Stepwise replacements in an antibody Fv against a heavy-metal-associated domain

The target was a heavy-metal-associated domain-containing protein from Sporichthya polymorpha.

Target sequence: MSTIVLAISGMHCASCGMLIDEAVEDLPGVRESRTDMKAARTTVDLDGTGAGPAEVVAAIEAEGYKVQLL

Starting Fv, numbered sequentially along each chain: VH: QVQLVQSGGEVKKPGASVKVSCKASGYTFTDDIISWVRQAPGQGLEWMGWIFLDDGDTNYEQKFQGRVTMTTDTSTGTAYMELRSLTSDDTAVYYCARVVLGDDDGNERIGMDVWGQGTTVTVSS VL: DIQLTQSPDSLAVSLGERATINCKSSQSLYISGLGINYLAWYQQKPGQPPKLLIYWGSKRESGVPDRFSGSGSGTDFTLTISSLQAEDVAVYYCQQNLLLPLTFGGGTKVDIK

All structures here were computed, and every change in binding is a prediction rather than a measurement.

Step 1 was VH Asn107Pro + VL Gly33Ser. The asparagine, in CDR-H3, had no stable contact, and the glycine, in CDR-L1, only grazed target Glu61. The pair was predicted to boost binding and became the working design. The proline packed on target Gln68, and the serine hydroxyl hydrogen-bonded to Glu61. Either new contact could have helped, as could stiffer loops.

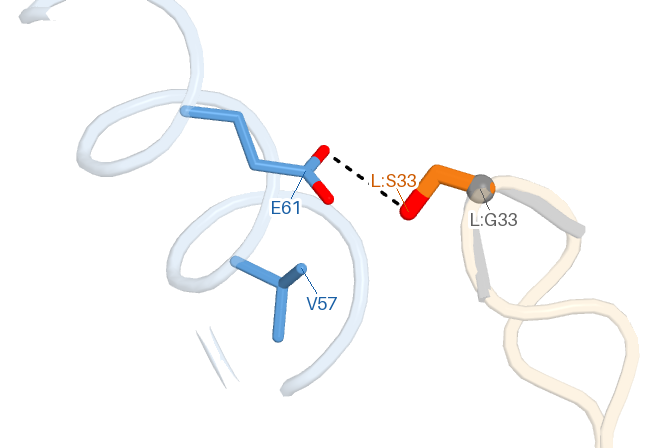
VL Gly33Ser beside target Val57 and Glu61, with the old residue in gray, the new one in orange and the target in blue. Only one of the repeated predictions is pictured each time, with dashes for its possible hydrogen bonds; some don't hold up in repeat predictions, and the text doesn't count them.

Step 2, VH Asp55Thr + Asp57Asn, replaced two CDR-H2 aspartates that formed salt bridges with target Arg41, the first also lying near the like charge of target Asp36. Predicted binding diminished sharply. Both neutral residues barely reached the target, and VH Trp50 and VL Leu100 left target Val5. Losing two charges around Arg41 probably outweighed any relief from repulsion.

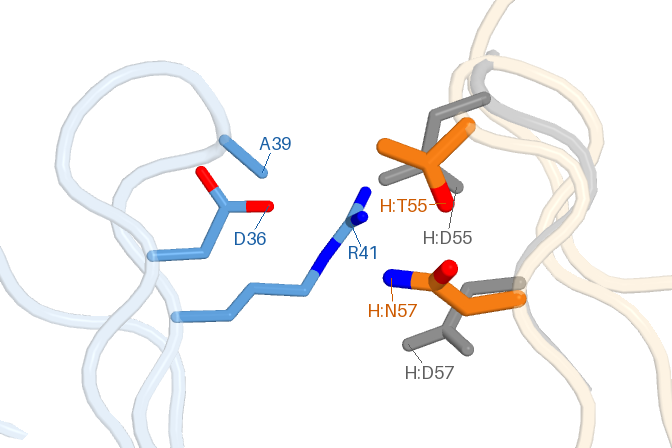
VH Asp55Thr + Asp57Asn with target Asp36, Ala39 and Arg41.

Step 3 tried VL Leu34Phe + Leu99Met. Leu34 rested on target Val57, and Leu99, in CDR-L3, on target Ser2, Ile4 and Pro53. Binding was predicted to stay about the same, and the pair was not kept. Methionine held the same partners and phenylalanine added target Leu69, but the VL Ser33 hydrogen bond and the VL Leu100 contact with Val5 disappeared. Gains and losses may have cancelled.

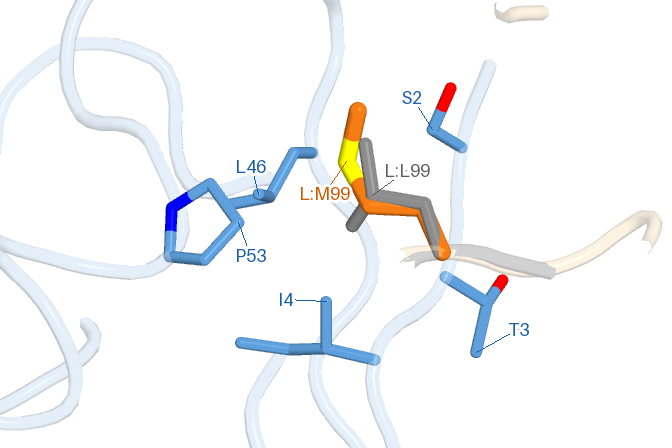
VL Leu99Met among target Ser2, Ile4 and Pro53.

Step 4 combined VH Asp55Glu + VL Leu99Met, lengthening an acid paired with target Arg41 and revisiting the leucine on target Ile4 and Pro53. The prediction hardly moved, so the working design stood. The glutamate lost the salt bridge and stayed near target Asp36, while methionine again kept the leucine's partners. This one bridge seemed dispensable, at least with an acid still in place.

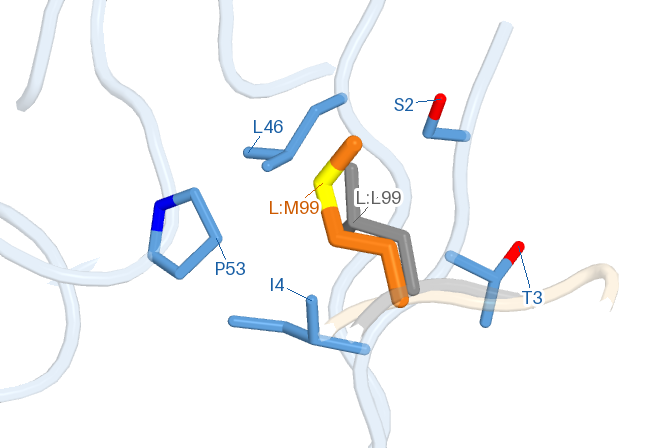
VL Leu99Met next to target Ser2, Ile4 and Pro53.

Step 5 was VH Asp55Glu + Pro107Leu + Arg109Tyr + VL Leu34Thr. The old residues touched target Arg41, Gln68, Leu70 and Val57, respectively, and Arg109 also hydrogen-bonded to the backbone of target Leu69 and Leu70. The set was predicted to diminish binding greatly. No reliable pose emerged, leaving no contacts to interpret. Since VH Glu55 had been tolerated before, suspicion fell on the other three.

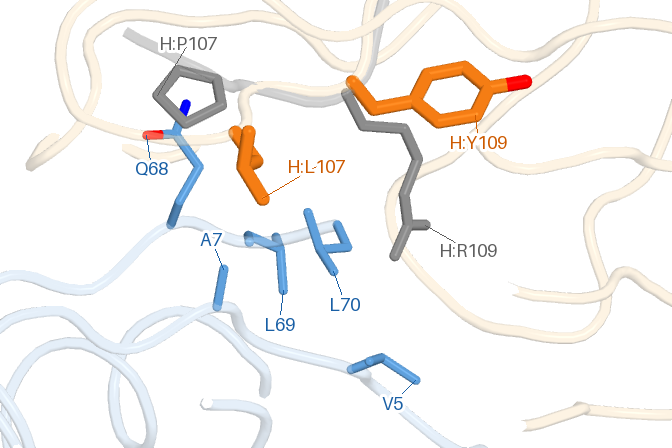
VH Pro107Leu + Arg109Tyr with target Gln68, Leu69 and Leu70.

In step 6, VH Asp57Leu + Arg109Lys replaced a partner of target Arg41 and the residue holding the target's C-terminal end. Predicted binding diminished. Leucine only brushed Arg41, and lysine made no lasting contact. A lost salt bridge and lost backbone pairing were both plausible causes, and positive charge alone did not preserve the contacts at VH 109.

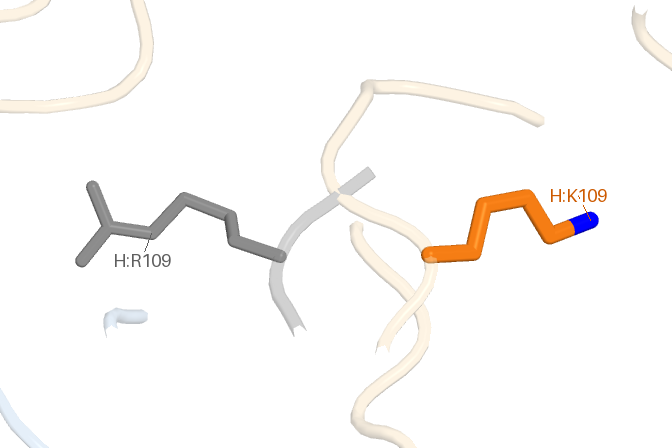
VH Arg109Lys, with the old binder laid onto the new pose and no target residue near enough to draw.

Step 7 made VH Asp57Ser + VL Ile31Pro. The aspartate bridged to target Arg41, and the isoleucine packed on target Pro53 and Ala54 in a helix. A large drop in binding was predicted. Serine still hydrogen-bonded to Arg41, but proline scarcely touched Ala54, and the pose shifted, shedding contacts with target Ile4, Val5 and Glu61. A weaker polar link and poorer helix coverage may both have contributed.

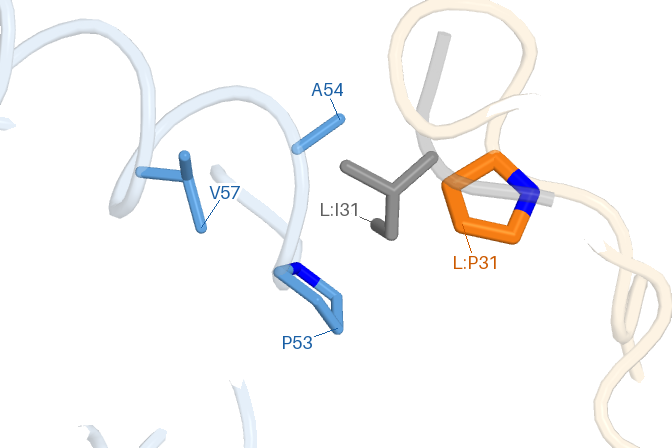
VL Ile31Pro facing target Pro53, Ala54 and Val57.

Step 8, VL Leu98Ile + Leu99Met, changed two neighbors that packed on target Pro53, the second also on Ser2 and Ile4. Together they were predicted to boost binding, and both entered the working design. Each kept its partners, while VL Ile31 gained target Val57 and Leu69 and VL Leu100 lost Val5. Subtle hydrophobic repacking was a likely reason. The methionine had brought no net gain in earlier pairings, hinting at the isoleucine without isolating it.

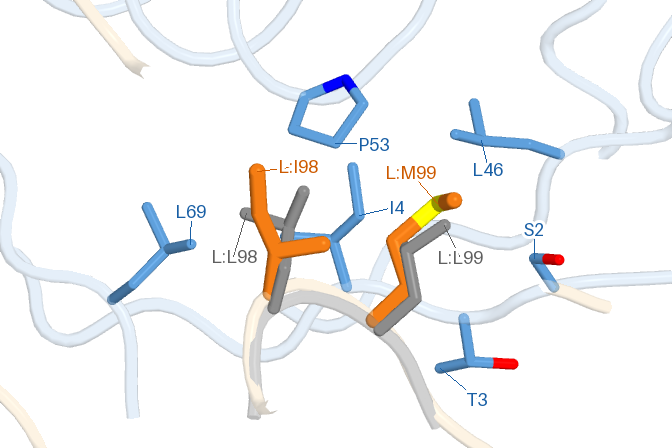
VL Leu98Ile + Leu99Met with target Ser2, Ile4, Pro53 and Leu69.

Step 9 was VH Asp54Tyr + Glu108Arg + VL Leu34Met + Leu100Phe. Asp54 bridged to target Arg41, and Glu108 packed on target Gln68 and bonded to the target Leu69 backbone. The two leucines touched target Val57 and Thr3, respectively. These replacements were predicted to diminish binding severely. Methionine reached along target Val67 to Leu69 and phenylalanine added Val5, but tyrosine and arginine had no stable contacts. The extra packing apparently could not make up for the lost polar anchors.

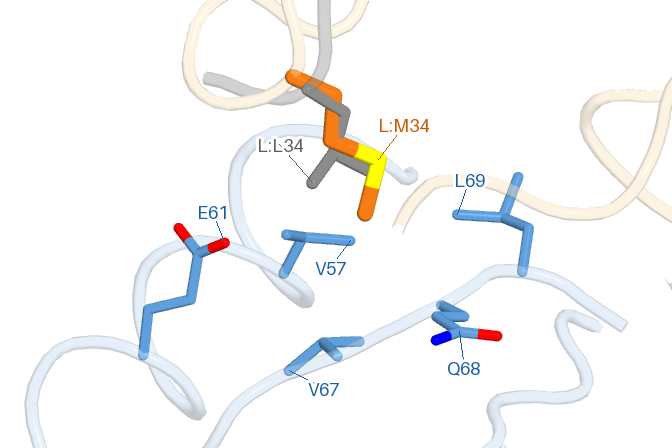
VL Leu34Met with target Val57, Val67, Gln68 and Leu69.

Step 10 tested VL Ser33His + Leu100Thr. The serine hydrogen-bonded to target Glu61, and the leucine packed on target Thr3 and paired with its backbone. Binding fell steeply in the prediction. Histidine lay against target Ala58 and Glu61 without the hydrogen bond, and threonine traded packing for a second bond to the Thr3 backbone. VH Trp50 also lost Val5 and VH Asp57 lost Arg41, suggesting a disturbance across the interface.

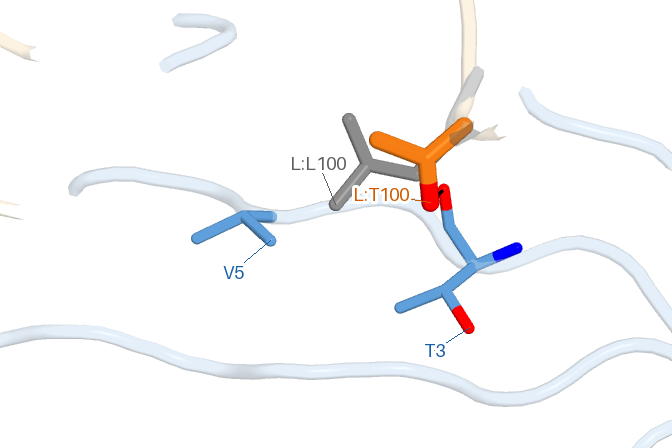
VL Leu100Thr beside target Thr3 and Val5.

For step 11, VH Asp55Tyr + VL Leu100Glu replaced the acid near target Asp36 and Arg41 and the leucine on target Thr3. The pair was predicted to diminish binding strongly. Tyrosine packed on target Lys38 and Ala39 and bonded to the Lys38 backbone, with no bridge to Arg41. Glutamate kept the Thr3 contacts, but VH Trp50 left target Val5. A charge beside that nonpolar spot may have been costly.

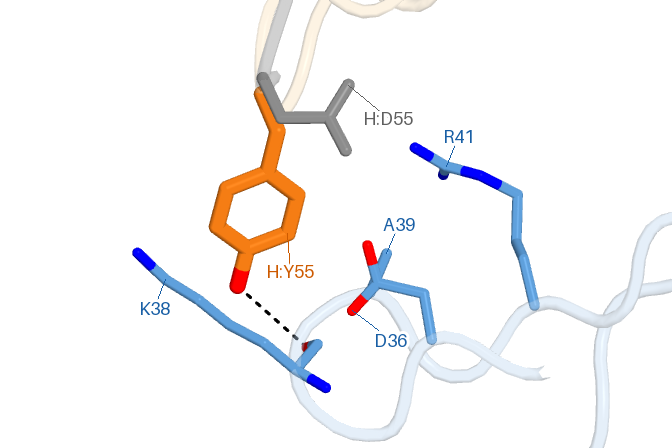
VH Asp55Tyr with target Asp36, Lys38, Ala39 and Arg41.

Step 12 was VL Tyr38Gln + Leu100Ile, at residues packing on target Leu69 and Thr3, respectively. The predicted loss of binding was large. Both new residues kept the same partners, so the contacts did not explain it. The aromatic ring or the exact shape of leucine may have mattered.

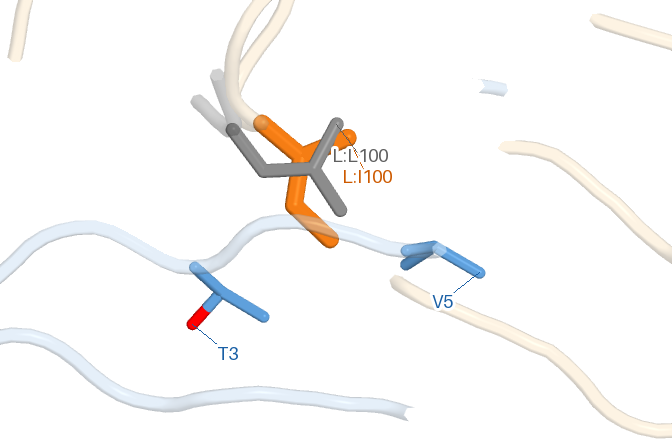
VL Leu100Ile near target Thr3 and Val5.

Step 13 brought VH Val100Ser + Asp104Ser + Glu108Gln + Arg109Ile. The first two positions had no stable contacts, while Glu108 and Arg109 lay along target Gln68 to Leu70. The set was predicted to boost binding, and all four joined the working design. The serines stayed off the target. Glutamine added a hydrogen bond to Gln68, and isoleucine kept the backbone pairing with Leu69 while packing on both target leucines. VH Pro107 also gained target Ala7. A closer chemical match to this strand was plausible, though no replacement was tested alone.

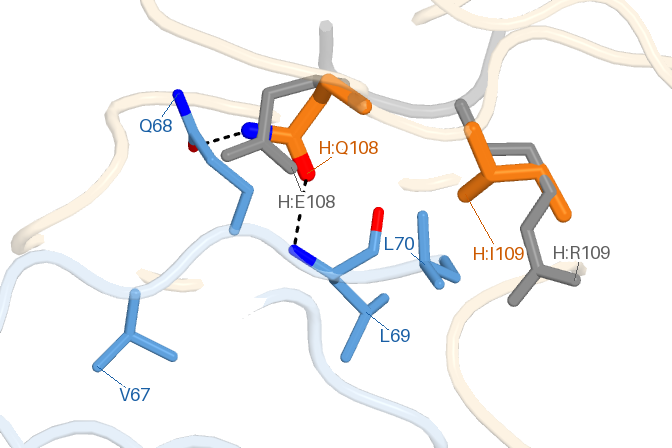
VH Glu108Gln + Arg109Ile along target Gln68, Leu69 and Leu70.

Step 14 tried VH Phe52Tyr + Gln108Asn. The phenylalanine packed on target Arg41 and Leu70, and the glutamine bonded to target Gln68 and the Leu69 backbone. Predicted binding was essentially unchanged, and neither was adopted. Tyrosine kept only Arg41 and asparagine lost both hydrogen bonds, but the backbone of VH Gly106 and Pro107 formed new ones to Gln68, perhaps compensating.

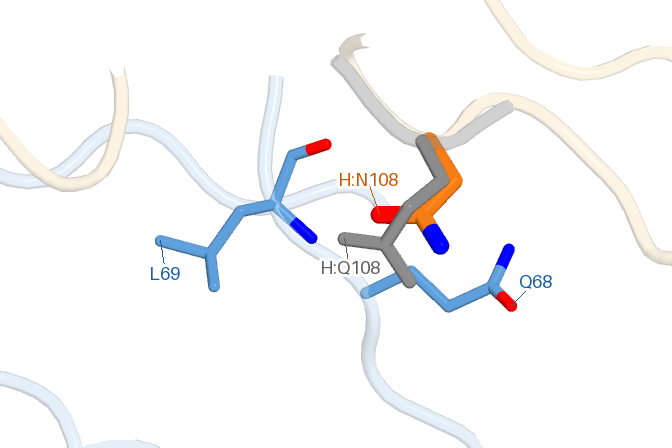
VH Gln108Asn with target Gln68 and Leu69.

Step 15, VH Gly106Val + VL Leu100Phe, enlarged a glycine that skimmed target Gln68 and a leucine now packing on target Thr3 and Val5. This was predicted to diminish binding markedly. Valine packed on target Lys66 and Gln68, but VH Asp105 lost its backbone hydrogen bonds to both. Phenylalanine kept the leucine's contacts, while VH Trp50 moved from Val5 to target Leu70. Added bulk may have distorted either site.

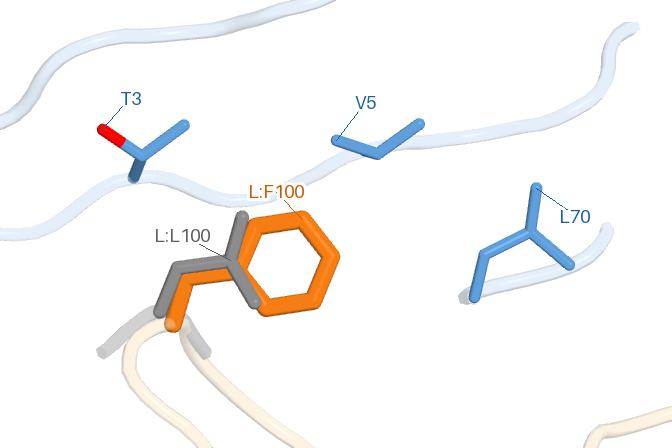
VL Leu100Phe with target Thr3, Val5 and Leu70.

In step 16, VH Phe52His + Asp55Leu changed the ring on target Arg41 and Leu70 and an acid bridging to Arg41. Binding was predicted to be much weaker. Histidine touched only Arg41, and leucine settled on target Ala39. The Leu70 contact and the bridge had each been lost before without net harm, so their joint loss, the smaller ring or the missing negative charge might have been responsible.

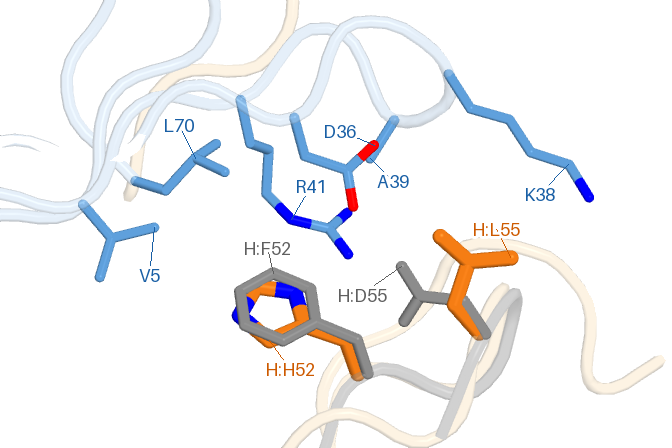
VH Phe52His + Asp55Leu with target Asp36, Ala39, Arg41 and Leu70.

Step 17 was VH Phe52Met + Asp54Ser + Pro107Arg + VL Pro101Ile. Phe52 and Asp54 engaged target Arg41, Pro107 packed on target Ala7 and Leu70, and Pro101 grazed target Met1. Predicted binding diminished heavily. The complex could not be placed with confidence, so the cause remained open, although removing two prolines could have loosened both CDR3 loops.

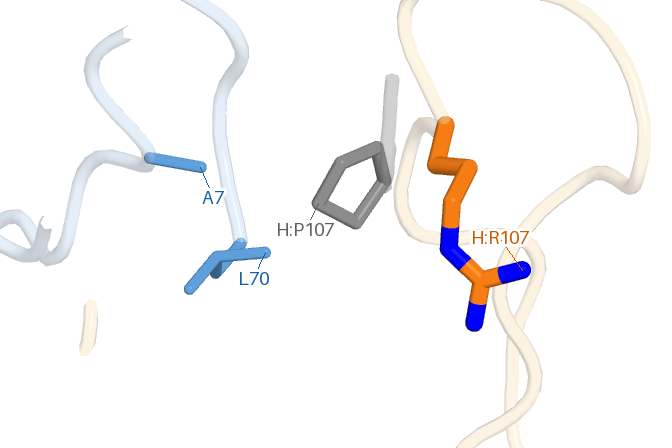
VH Pro107Arg, laid onto the working design's pose, with target Ala7 and Leu70.

Step 18 combined VH Asp55Trp + Asp105Thr + Gln108Asn + VL Leu100Arg. The aspartates bridged to target Arg41 and Lys66, respectively, the glutamine bonded to target Gln68, and the leucine covered target Thr3 and Val5. The combination was predicted to diminish binding greatly. Asparagine and arginine kept the old contacts, but tryptophan lay on target Lys38 and Ala39, and threonine retained only a backbone bond to Lys66. Two lost salt bridges and a charge against Val5 were likely contributors.

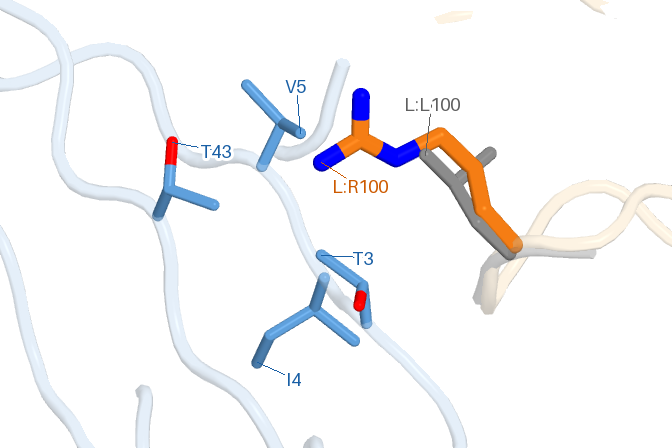
VL Leu100Arg with target Thr3, Val5 and Thr43.

The best design was the one from step 13, carrying the replacements of steps 1, 8 and 13. It had a confidently modelled interface and was predicted to bind far better than the start.

Final Fv: VH: QVQLVQSGGEVKKPGASVKVSCKASGYTFTDDIISWVRQAPGQGLEWMGWIFLDDGDTNYEQKFQGRVTMTTDTSTGTAYMELRSLTSDDTAVYYCARVSLGDSDGPQIIGMDVWGQGTTVTVSS VL: DIQLTQSPDSLAVSLGERATINCKSSQSLYISSLGINYLAWYQQKPGQPPKLLIYWGSKRESGVPDRFSGSGSGTDFTLTISSLQAEDVAVYYCQQNIMLPLTFGGGTKVDIK

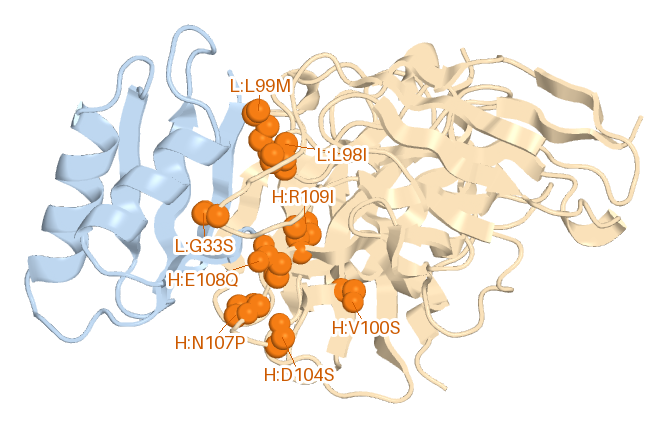
The final complex, with the target in pale blue, the binder in pale orange and the side chains that differ from the start as orange spheres.

On this target, the predictions favored acids at VH 54, 55 and 57 around target Arg41, with phenylalanine or tyrosine at VH 52. Along target Lys66 to Leu70, they favored aspartate at VH 105, glycine and proline at 106 and 107, an amide at 108, and isoleucine at 109, pairing with the backbone and covering the leucines. Target Pro53, Val57 and Leu69 suited nonpolar packing from VL Ile31, Leu34, Tyr38, Ile98 and Met99, with a small hydrogen-bond donor at VL 33 for target Glu61. VH Trp50 and VL Leu100 covered target Val5, and the leucine also paired with the target Thr3 backbone.

The predictions argued against neutralizing the CDR-H2 acids, putting bulk at VH 106, and replacing VH Pro107 or VL Leu100, even though the backbone bond at VL 100 survived every replacement tried. All of these changes came with others, so the cautions apply most firmly to the combinations tested.